The target was a STAS/SEC14 domain-containing protein from Flavobacteriaceae, possibly a single domain of it: MPNKIEHTVYPEYIEITMYGTILPSVEKAEALQRWSKILDLCKKENRKKVLAVSHFEGVYQIDTSFNLVENAGKLGWDHSYKLALVVEDKERFLRLMFIETAMIQYGYEMKLFDKKRAAIKWLLE

The starting binder was an antibody Fv with heavy and light variable domains: VH: EVQLVQSGGGLVQPGRSLRLSCTASGFTNSYSPVSWVRQAPGKGLEWVGFIQNKANKYTTEYAASVKGRFTISRDDSKSIAYLQMNSLKTEDTAVYYCTRLRIFRIYWGQGTLVTVSS VL: DVVMTQSPLSLPVTPGEPASISCRSSQSLLLSNGFSLLDWYLQKPGQSPQLLIYLASQLASGVPDRFSGSGSGTDFTLKISRVEAEDVGVYYCMQLDRSPRVTFGPGTKVDIK

Predicted starting complex, target first:
């Protein structure tokens, strides 16, 4: 599946849908680049509530995900953002639970979901 | 590649003050909380206190044994954390370590000896 | 405050034999995702503490696989399958609760008998 980012702007949030295949040799650089593009879209559309739907094939190494959390502020992801991340794949969901905890430790508002409807409900609370 | 380099310390008399410094390198660390931990000679590790990151408004907490005498601060633009120790007592004699939390991993400085003695 | 205890406090060992150290927390260290915020550290003579195990069971980078951690909530165990001479030192369990406050166990001195 080709790497692709689609977005839809709603009155209270922005929906980002991500497709692609995780390539171990470049996964850290691609993750940073992807989230930089997502943040640029959020700024352009003036939305701080973000619904991200992930359709990636493959699983990040844990170090890649931690590198992303550590660099979130450098990308411009400040603590005014609220992120709901939707991941349907069970293995990816379980691995990303570490990232939810890490994001909370860094003071970010983020929650992981396996269903989009629940994510939207939480995002708008 | 994160390194914590400590400075300060030395021999001081009871009732005096001393400031320890801890400089981080290797990446942007404005999001890591900073803790100080001490170890008296021949004793175990004792938490001294912490300072939160900017997102959590730099709140601080201290162990009862040092509260009111020690102050932790940080300057994120210089990647430096400080431990200001006032009204020092002989029981404050210890090796002092700075630590930084980095996603389920704590990084430690090399330790700085503080000796409080007449 | 969270109180951490360890058993035994002193553990003489023979190289090549297994060793086991227990740690107990006065409060649950369990996260909502099923992991426990408990680390194991080794302080070798004259050195800063070094991380062995994080999240109760996760081996830190560069740590030999003869080290393992188990347990959840309040009861935790560090095991060394075959002790080597370089494993001497003081082993600490440490809680890292949901705030950055840390609390150490009293330490277990492992030494060659």
């Amino acid at each position: 599946m080709p790497n692709k980012i689609e977005h839809t702007v709603y009155p209270e949030y922005i929906e980002i849908t991500m497709y692609g295949t995780i390539l171990p040799s470049v996964e850290k650089a691609e993750a940073l680049q992807r989230w930089s593009k997502i943040l640029d879209l959020c700024k352009k559309e003036n939305r701080k509530k973000v619904l991200a739907v992930s359709h990636f094939e493959g699983v990040y190494q844990i170090d890649t995900s931690f590198n992303l959390v550590e660099n979130a502020g450098k990308l411009g992801w400040d603590h005014s953002y609220k992120l709901a991340l939707v991941v349907e794949d069970k293995e990816r969901f379980l691995r990303l639970m570490f990232i939810e905890t890490a994001m909370i430790q860094y003071g970010y508002e983020m929650k992981l979901f396996d269903k989009k409807r629940a994510a939207i409900k939480w995002l708008l609370e | 590649e994160v390194q914590l380099v400590q400075s300060g310390g030395g021999l001081v008399q009871p009732g005096r003050s001393l400031r320890l410094s801890c400089t981080a390198s290797g990446f942007t660390n404005s999001y890591s909380p900073v803790s100080w931990v001490r170890q008296a000679p021949g004793k175990g590790l004792e938490w001294v206190g912490f300072i939160q990151n900017k997102a959590n408004k730099y709140t601080t907490e201290y162990a009862a044994s040092v509260k009111g005498r020690f102050t932790i601060s940080r300057d994120d633009s210089k990647s430096i954390a400080y431990l200001q120790m006032n009204s020092l007592k002989t029981e404050d004699t210890a090796v002092y370590y700075c630590t930084r939390l980095r996603i389920f991993r704590i990084y430690w400085g090399q330790g700085t000896l503080v000796t409080v003695s007449s | 405050d969270v109180v951490m205890t360890q058993s035994p406090l002193s553990l003489p060992v023979t190289p090549g034999e297994p060793a086991s150290i227990s740690c107990r927390s006065s409060q649950s260290l369990l996260l909502s995702n099923g992991f426990s915020l408990l680390d194991w550290y080794l302080q070798k003579p004259g050195q800063s503490p070094q991380l062995l195990i994080y999240l109760a069971s996760q081996l830190a980078s560069g740590v030999p696989d003869r080290f393992s951690g188990s347990g959840s909530g309040t009861d935790f165990t560090l095991k060394i399958s075959r002790v080597e001479a370089e494993d001497v030192g003081v082993y600490y369990c440490m809680q890292l609760d949901r705030s950055p406050r840390v609390t150490f166990g009293p330490g277990t001195k492992v030494d060659i008998k």

The site comprised helical stretches of the target at Phe66 to Lys74 and Met97 to Tyr106, loop residues Gly76 to His79 and Gly107, and Lys111 on a strand. Numbering runs sequentially along each chain, without an antibody scheme. Antibody residues are marked heavy or light, and unmarked residues belong to the target. All structures and effects came from comparing computed models, and none was measured.

The starting Fv served as the current lead, although it could not be placed reliably on the target. Variant 1 combined heavy p.Leu101Phe + p.Phe104Thr in CDR-H3 with light p.Leu31Arg + p.Leu55Ile in CDR-L1 and CDR-L2, none with known contacts. It was predicted to bind more weakly. Its placement was also uncertain, leaving no structural explanation.

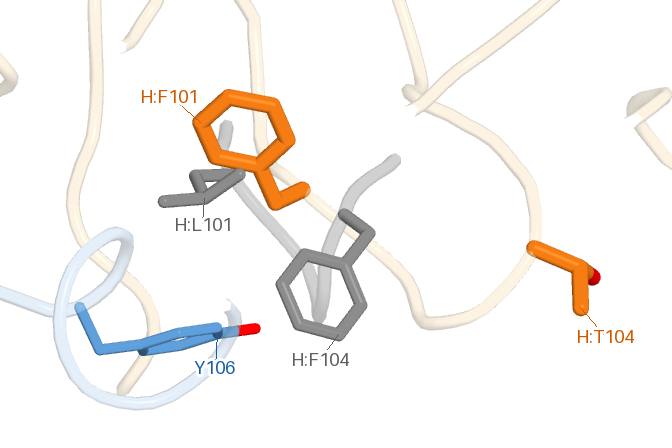
Heavy p.Phe104Thr + p.Leu101Phe near Tyr106, with the old binder overlaid on the new pose, old side chains in gray, new ones in orange and target residues in blue. Each close-up shows one of several predicted models, with close polar atoms joined by dashes; the text counts only contacts that most of the models share.

Variant 2 altered each heavy CDR through heavy p.Tyr31Ile + p.Asn56Ser + p.Arg102Tyr, again at residues with no assignable partners. The set was predicted to be deleterious. It removed a positive charge and moved an aromatic ring between loops, but no dependable pose showed whether either mattered.

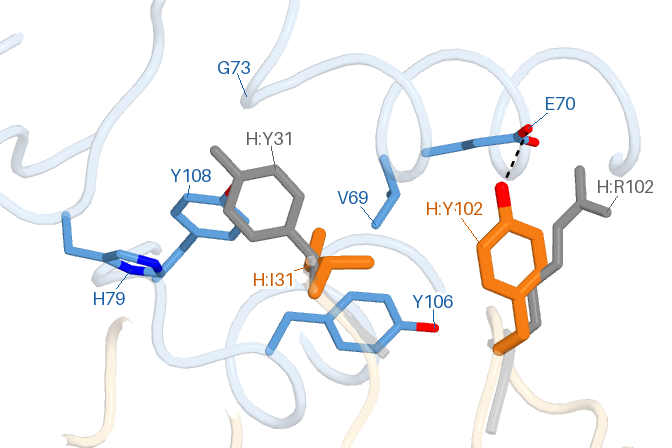
Heavy p.Tyr31Ile + p.Arg102Tyr with Val69, Glu70, Gly73, His79, Tyr106 and Tyr108.

Variant 3 carried heavy p.Tyr31Arg + p.Asn53Gly + p.Phe104Val and, in CDR-L3, light p.Leu96Pro. Predicted binding was weaker. Glycine loosens a backbone and proline restricts it, so loop shapes may have changed, but neither old nor new contacts could be established.

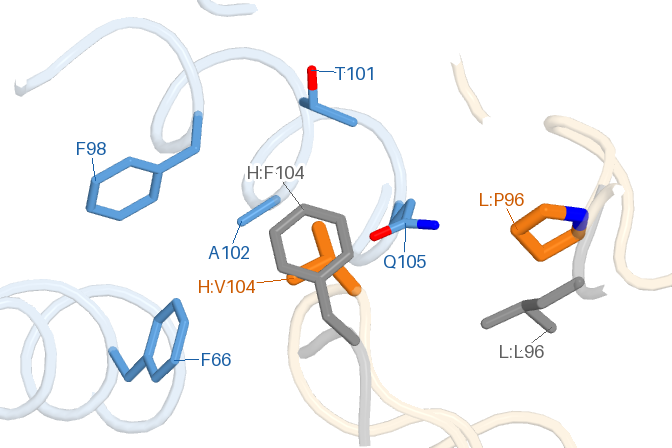
Heavy p.Phe104Val and light p.Leu96Pro with Phe66, Phe98, Thr101, Ala102 and Gln105.

In variant 4, heavy p.Arg102Asn + p.Phe104His accompanied light p.Asn33Met, replacing residues whose partners were still unknown. These substitutions were predicted to be deleterious. CDR-H3 lost a charge and gained a more polar ring, and the binding orientation remained unresolved.

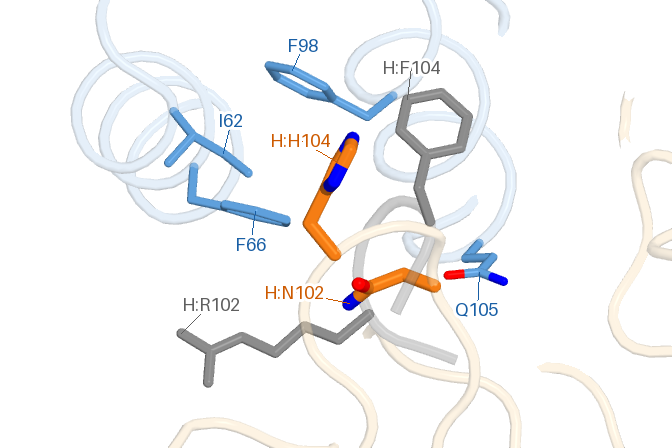
Heavy p.Phe104His + p.Arg102Asn with Ile62, Phe66, Phe98 and Gln105, the old binder overlaid on the new pose.

Variant 5 introduced heavy p.Thr28Leu + p.Ala55Asp + p.Ile103Leu + p.Phe104Tyr into the same unplaced Fv. It was predicted to bind more weakly, again without a trustworthy pose. Every set that replaced heavy Phe104 had fared poorly, hinting that this residue was useful, though it never changed alone.

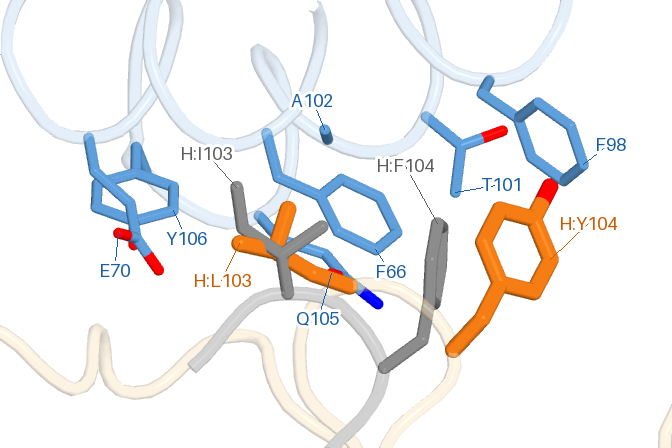
Heavy p.Phe104Tyr + p.Ile103Leu with Phe66, Glu70, Phe98, Thr101, Ala102, Gln105 and Tyr106.

Variant 6 changed both CDR3 loops with heavy p.Leu101Arg and light p.Leu96Asp + p.Pro100Phe, where the old residues had no defined contacts. It was predicted to bind more tightly and became the current lead, now with a credible pose. Heavy Arg101 lay against Tyr106 and made a backbone hydrogen bond with it. Light Phe100 rested on His79, Gln105, Tyr106 and Gly107, while light Asp96 only grazed Gln105. An aromatic ring and arginine's long side chain plausibly helped enclose this helix end, although their contributions could not be separated.

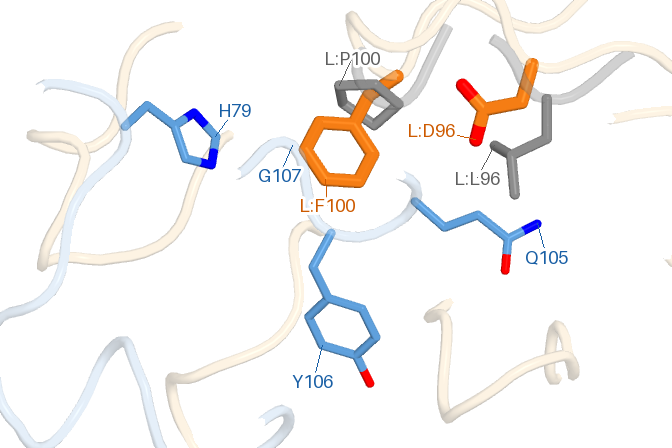
Light p.Pro100Phe + p.Leu96Asp with His79, Gln105, Tyr106 and Gly107, the old binder overlaid on the new pose.

Variant 7 comprised heavy p.Ile103Tyr and light p.Leu37Ala + p.Arg98Thr. Heavy Ile103 had nestled among Phe66, Val69, Glu70, Ala102 and Tyr106, while light Leu37 touched Gln105 and light Arg98 touched Ile104. The combination was predicted to be strongly deleterious, and the pose became uncertain. Tyrosine may have been too bulky for the largely hydrophobic space between the helices, and the shortened light side chains may have given up packing.

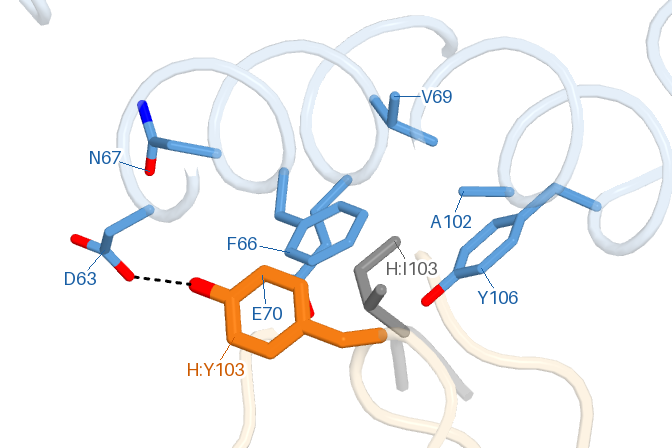
Heavy p.Ile103Tyr with Asp63, Phe66, Asn67, Val69, Glu70, Ala102 and Tyr106.

Variant 8 was heavy p.Thr28Trp + p.Ala55Ile. Heavy Thr28 in CDR-H1 had no persistent contact, and heavy Ala55 in CDR-H2 met Gly73 and Asp78. Predicted binding was much tighter, making this the current lead. Heavy Trp28 found no lasting partner, whereas heavy Ile55 lay against Gly76 and Asp78. Heavy Arg101 also gained a hydrogen bond to Gln105, and heavy Ile103 a backbone hydrogen bond with Tyr106. Glycine leaves backbone exposed, so the larger, branched isoleucine may have fitted this loop more closely and settled the whole interface.

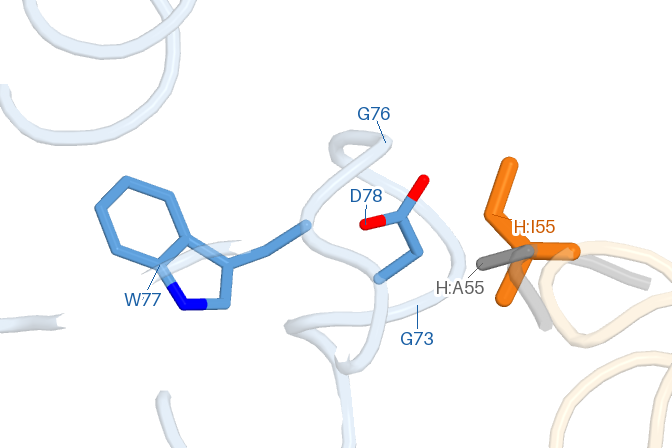
Heavy p.Ala55Ile with Gly73, Gly76, Trp77 and Asp78.

Variant 9 joined heavy p.Arg101Val to light p.Asn33Gln + p.Gln58Ile. Heavy Arg101 had contacted Gln105 and Tyr106, light Asn33 had hydrogen-bonded to Glu100 and Thr101, and light Gln58 had leaned on Phe98. The variant was predicted to bind far more weakly and could not be positioned reliably. Valine lacks arginine's reach and polar tip, and glutamine's extra methylene could have displaced a well-placed amide.

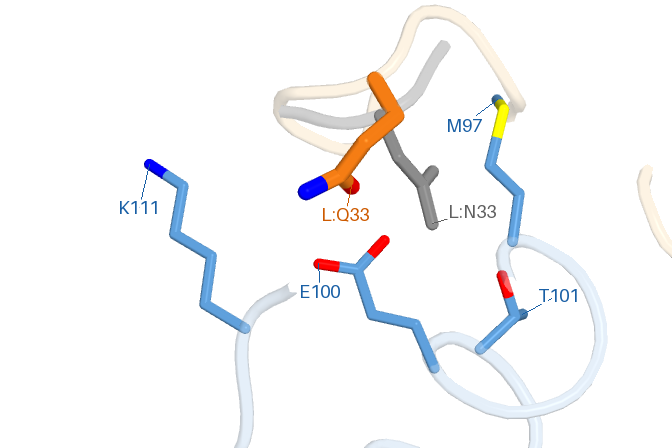
Light p.Asn33Gln with Met97, Glu100, Thr101 and Lys111, the variant overlaid on the earlier pose.

Variant 10 paired heavy p.Ser32Gly, at a residue without stable contacts, with light p.Gln58Tyr, at the residue touching Phe98. The pair was predicted to be neutral and was not retained. Heavy Gly32 remained unengaged and light Tyr58 kept the Phe98 contact, suggesting that this spot accepted either an amide or a ring.

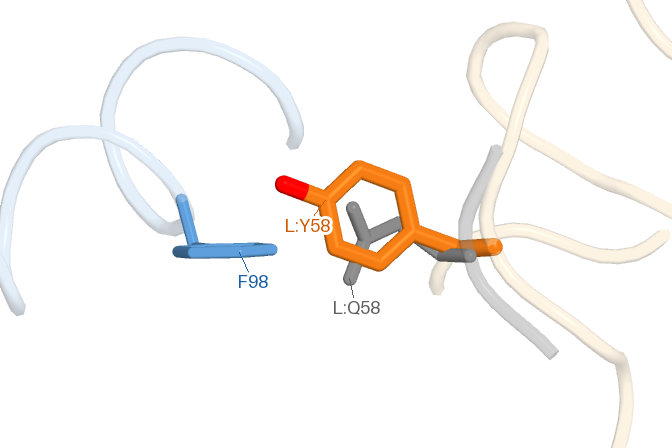
Light p.Gln58Tyr beside Phe98.

Variant 11 carried heavy p.Tyr31Trp + p.Ile103Tyr and light p.Asn33His + p.Phe100Gly. Heavy Tyr31 had covered Gly73 and Lys74, and heavy Ile103 had sat between the helices with backbone hydrogen bonds to Glu70 and Tyr106. Light Asn33 had bonded to Glu100 and Thr101, and light Phe100 had met His79, Tyr106 and Gly107. The predicted effect was severely deleterious, and no dependable pose survived. Enlarging fitted side chains while deleting a packing ring offered several possible causes, including the tyrosine shared with variant 7.

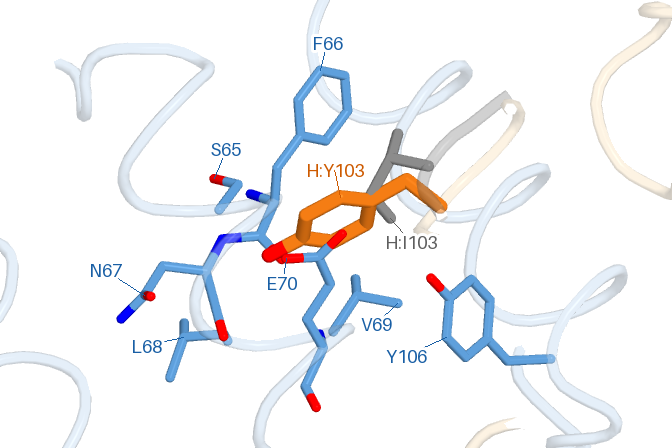
Heavy p.Ile103Tyr with Ser65, Phe66, Asn67, Leu68, Val69, Glu70 and Tyr106, the variant overlaid on the earlier pose.

Variant 12 consisted of heavy p.Trp28Thr + p.Arg105Asp and light p.Gln58Tyr + p.Leu59Arg. Of the old residues, only light Gln58 consistently touched the target, at Phe98. Predicted binding was essentially unchanged, so the current lead stayed. Light Tyr58 met Phe98, the other new residues made no lasting contact, and heavy Ile55 additionally reached Gly73. Tolerance of the reversion to heavy Thr28 suggested that variant 8 owed more to its isoleucine.

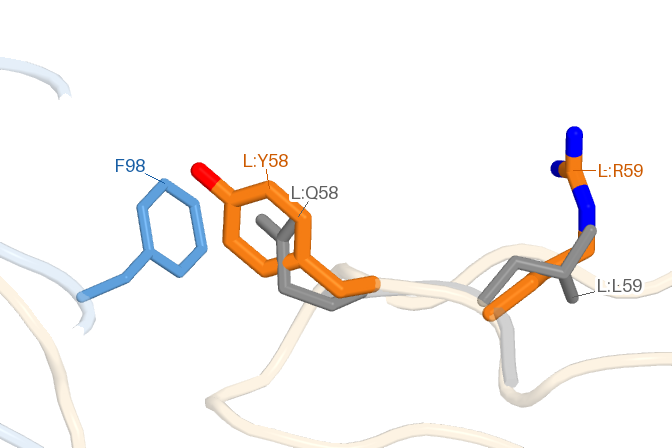
Light p.Gln58Tyr + p.Leu59Arg with Phe98.

Variant 13 was light p.Phe35Met + p.Ser99Pro. Light Phe35 in CDR-L1 had rested on Met97 and Phe98, while light Ser99 had no regular partner. It was predicted to bind more weakly. Light Met35 kept those neighbors and added Thr101, and light Pro99 reached Gly107. However, heavy Ile55 shifted from Gly76 to Gly73, heavy Arg101 lost its hydrogen bond to Gln105, and light Arg98 left Ile104. Flexible methionine may have suited the hydrophobic patch less well than a rigid ring, despite touching more of it.

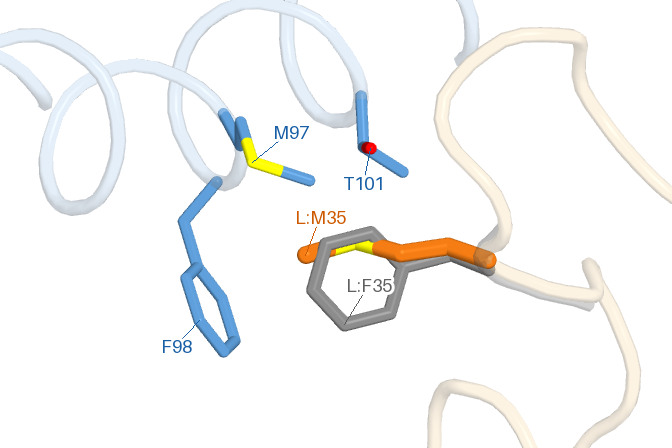
Light p.Phe35Met with Met97, Phe98 and Thr101.

Variant 14 brought together heavy p.Trp28Asp + p.Pro33Ala + p.Arg102Lys and light p.Arg98Lys. Heavy Arg102 had formed a salt bridge with Glu70 and light Arg98 had touched Ile104, while the other two lacked steady partners. The set was predicted to be highly deleterious, leaving the pose undefined. Both lysines preserved charge, so the contacts gave no clear explanation, though losing heavy Pro33 might have loosened CDR-H1.

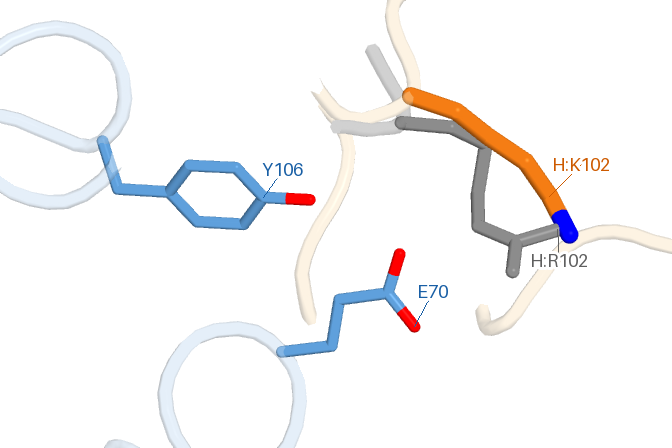
Heavy p.Arg102Lys with Glu70 and Tyr106.

Variant 15 was heavy p.Trp28Thr + p.Ile55Pro, replacing the unengaged tryptophan and the isoleucine against Gly76 and Asp78. Much weaker binding was predicted. Heavy Pro55 touched only Gly73, heavy Thr28 had no stable partner, and the hydrogen bond from heavy Arg101 to Gln105 disappeared. Because variant 12 tolerated the same threonine, proline was the likelier cause, perhaps by constraining CDR-H2 and abandoning the target loop.

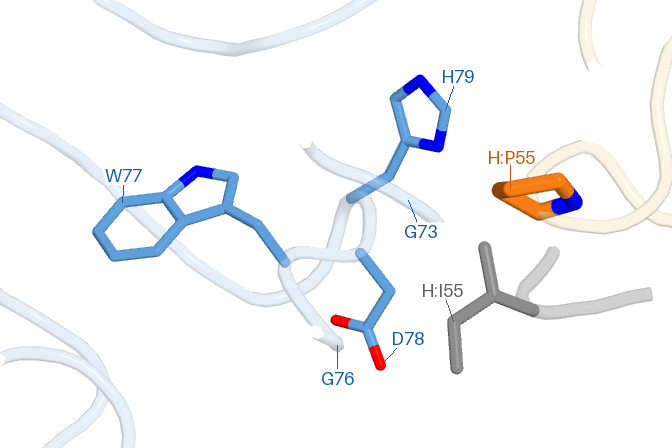
Heavy p.Ile55Pro with Gly73, Gly76, Trp77, Asp78 and His79.

Variant 16 combined heavy p.Val34Met + p.Arg102Gly with light p.Gln58Tyr + p.Ser99Pro. Heavy Arg102 had paired with Glu70 and light Gln58 had touched Phe98, while heavy Val34 and light Ser99 had no consistent contacts. The combination was predicted to be beneficial and became the current lead. Heavy Gly102 merely brushed Tyr106, heavy Met34 remained unengaged, light Tyr58 met Phe98 and light Pro99 met Gly107. The salt bridge was gone, as were the hydrogen bond from heavy Arg101 to Gln105 and the contact of light Arg98 with Ile104. The contacts therefore did not explain the gain, although glycine may have let CDR-H3 settle more comfortably.

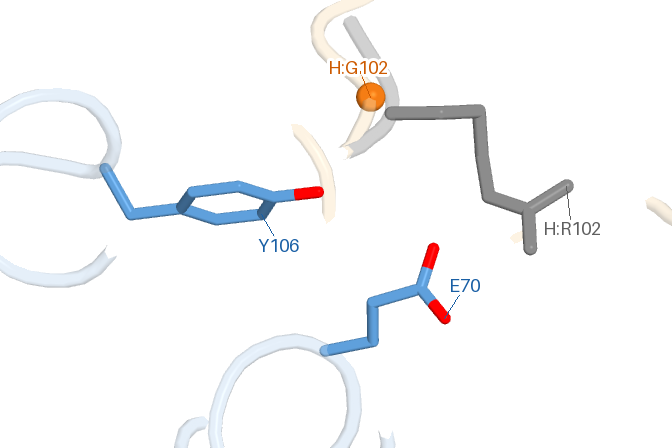
Heavy p.Arg102Gly with Glu70 and Tyr106.

Variant 16, which also carried the substitutions of variants 6 and 8, was the best design overall, with a confidently modelled interface and far tighter predicted binding than the start: VH: EVQLVQSGGGLVQPGRSLRLSCTASGFWNSYSPMSWVRQAPGKGLEWVGFIQNKINKYTTEYAASVKGRFTISRDDSKSIAYLQMNSLKTEDTAVYYCTRRGIFRIYWGQGTLVTVSS VL: DVVMTQSPLSLPVTPGEPASISCRSSQSLLLSNGFSLLDWYLQKPGQSPQLLIYLASYLASGVPDRFSGSGSGTDFTLKISRVEAEDVGVYYCMQDDRPFRVTFGPGTKVDIK

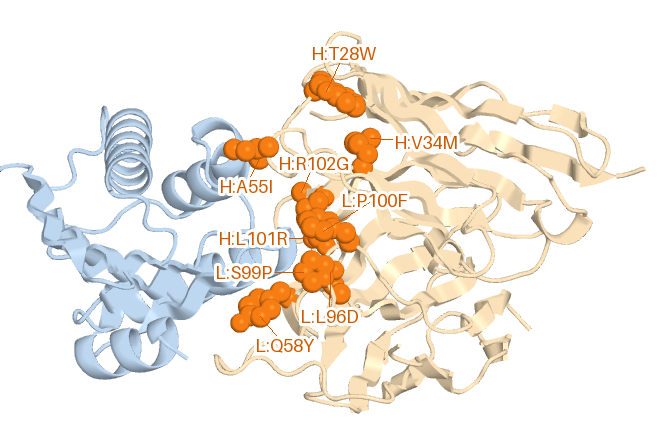
The whole final complex, with the target in pale blue, the binder in pale orange and side chains differing from the start as orange spheres.

For this target, the predictions favored a hydrophobic center, with heavy Ile103 against Phe66, Val69, Glu70 and Tyr106, and heavy Phe104 against Phe66, Phe98, Thr101 and Ala102. Around the helix end, they favored the long heavy Arg101 on Gln105 and Tyr106 and the aromatic light Phe100 on His79, Tyr106 and Gly107. Branched heavy Ile55 suited Gly76 and Asp78, with heavy Tyr31 covering Gly73 and Lys74, and light Phe35 suited Met97 and Phe98. Short polar side chains supplied hydrogen bonds: heavy Asn56 to His79, light Asn33 to Glu100 and Thr101, and light Asp96 to Gln105.

Heavy position 28 and light position 58 appeared more permissive, and the salt bridge to Glu70 was dispensable. Although every substitution was tested in combination, the predictions argued against proline at heavy 55, tyrosine at heavy 103, larger residues at light 33, and shrinking heavy 101 or replacing the phenylalanines at heavy 104, light 35 and light 100.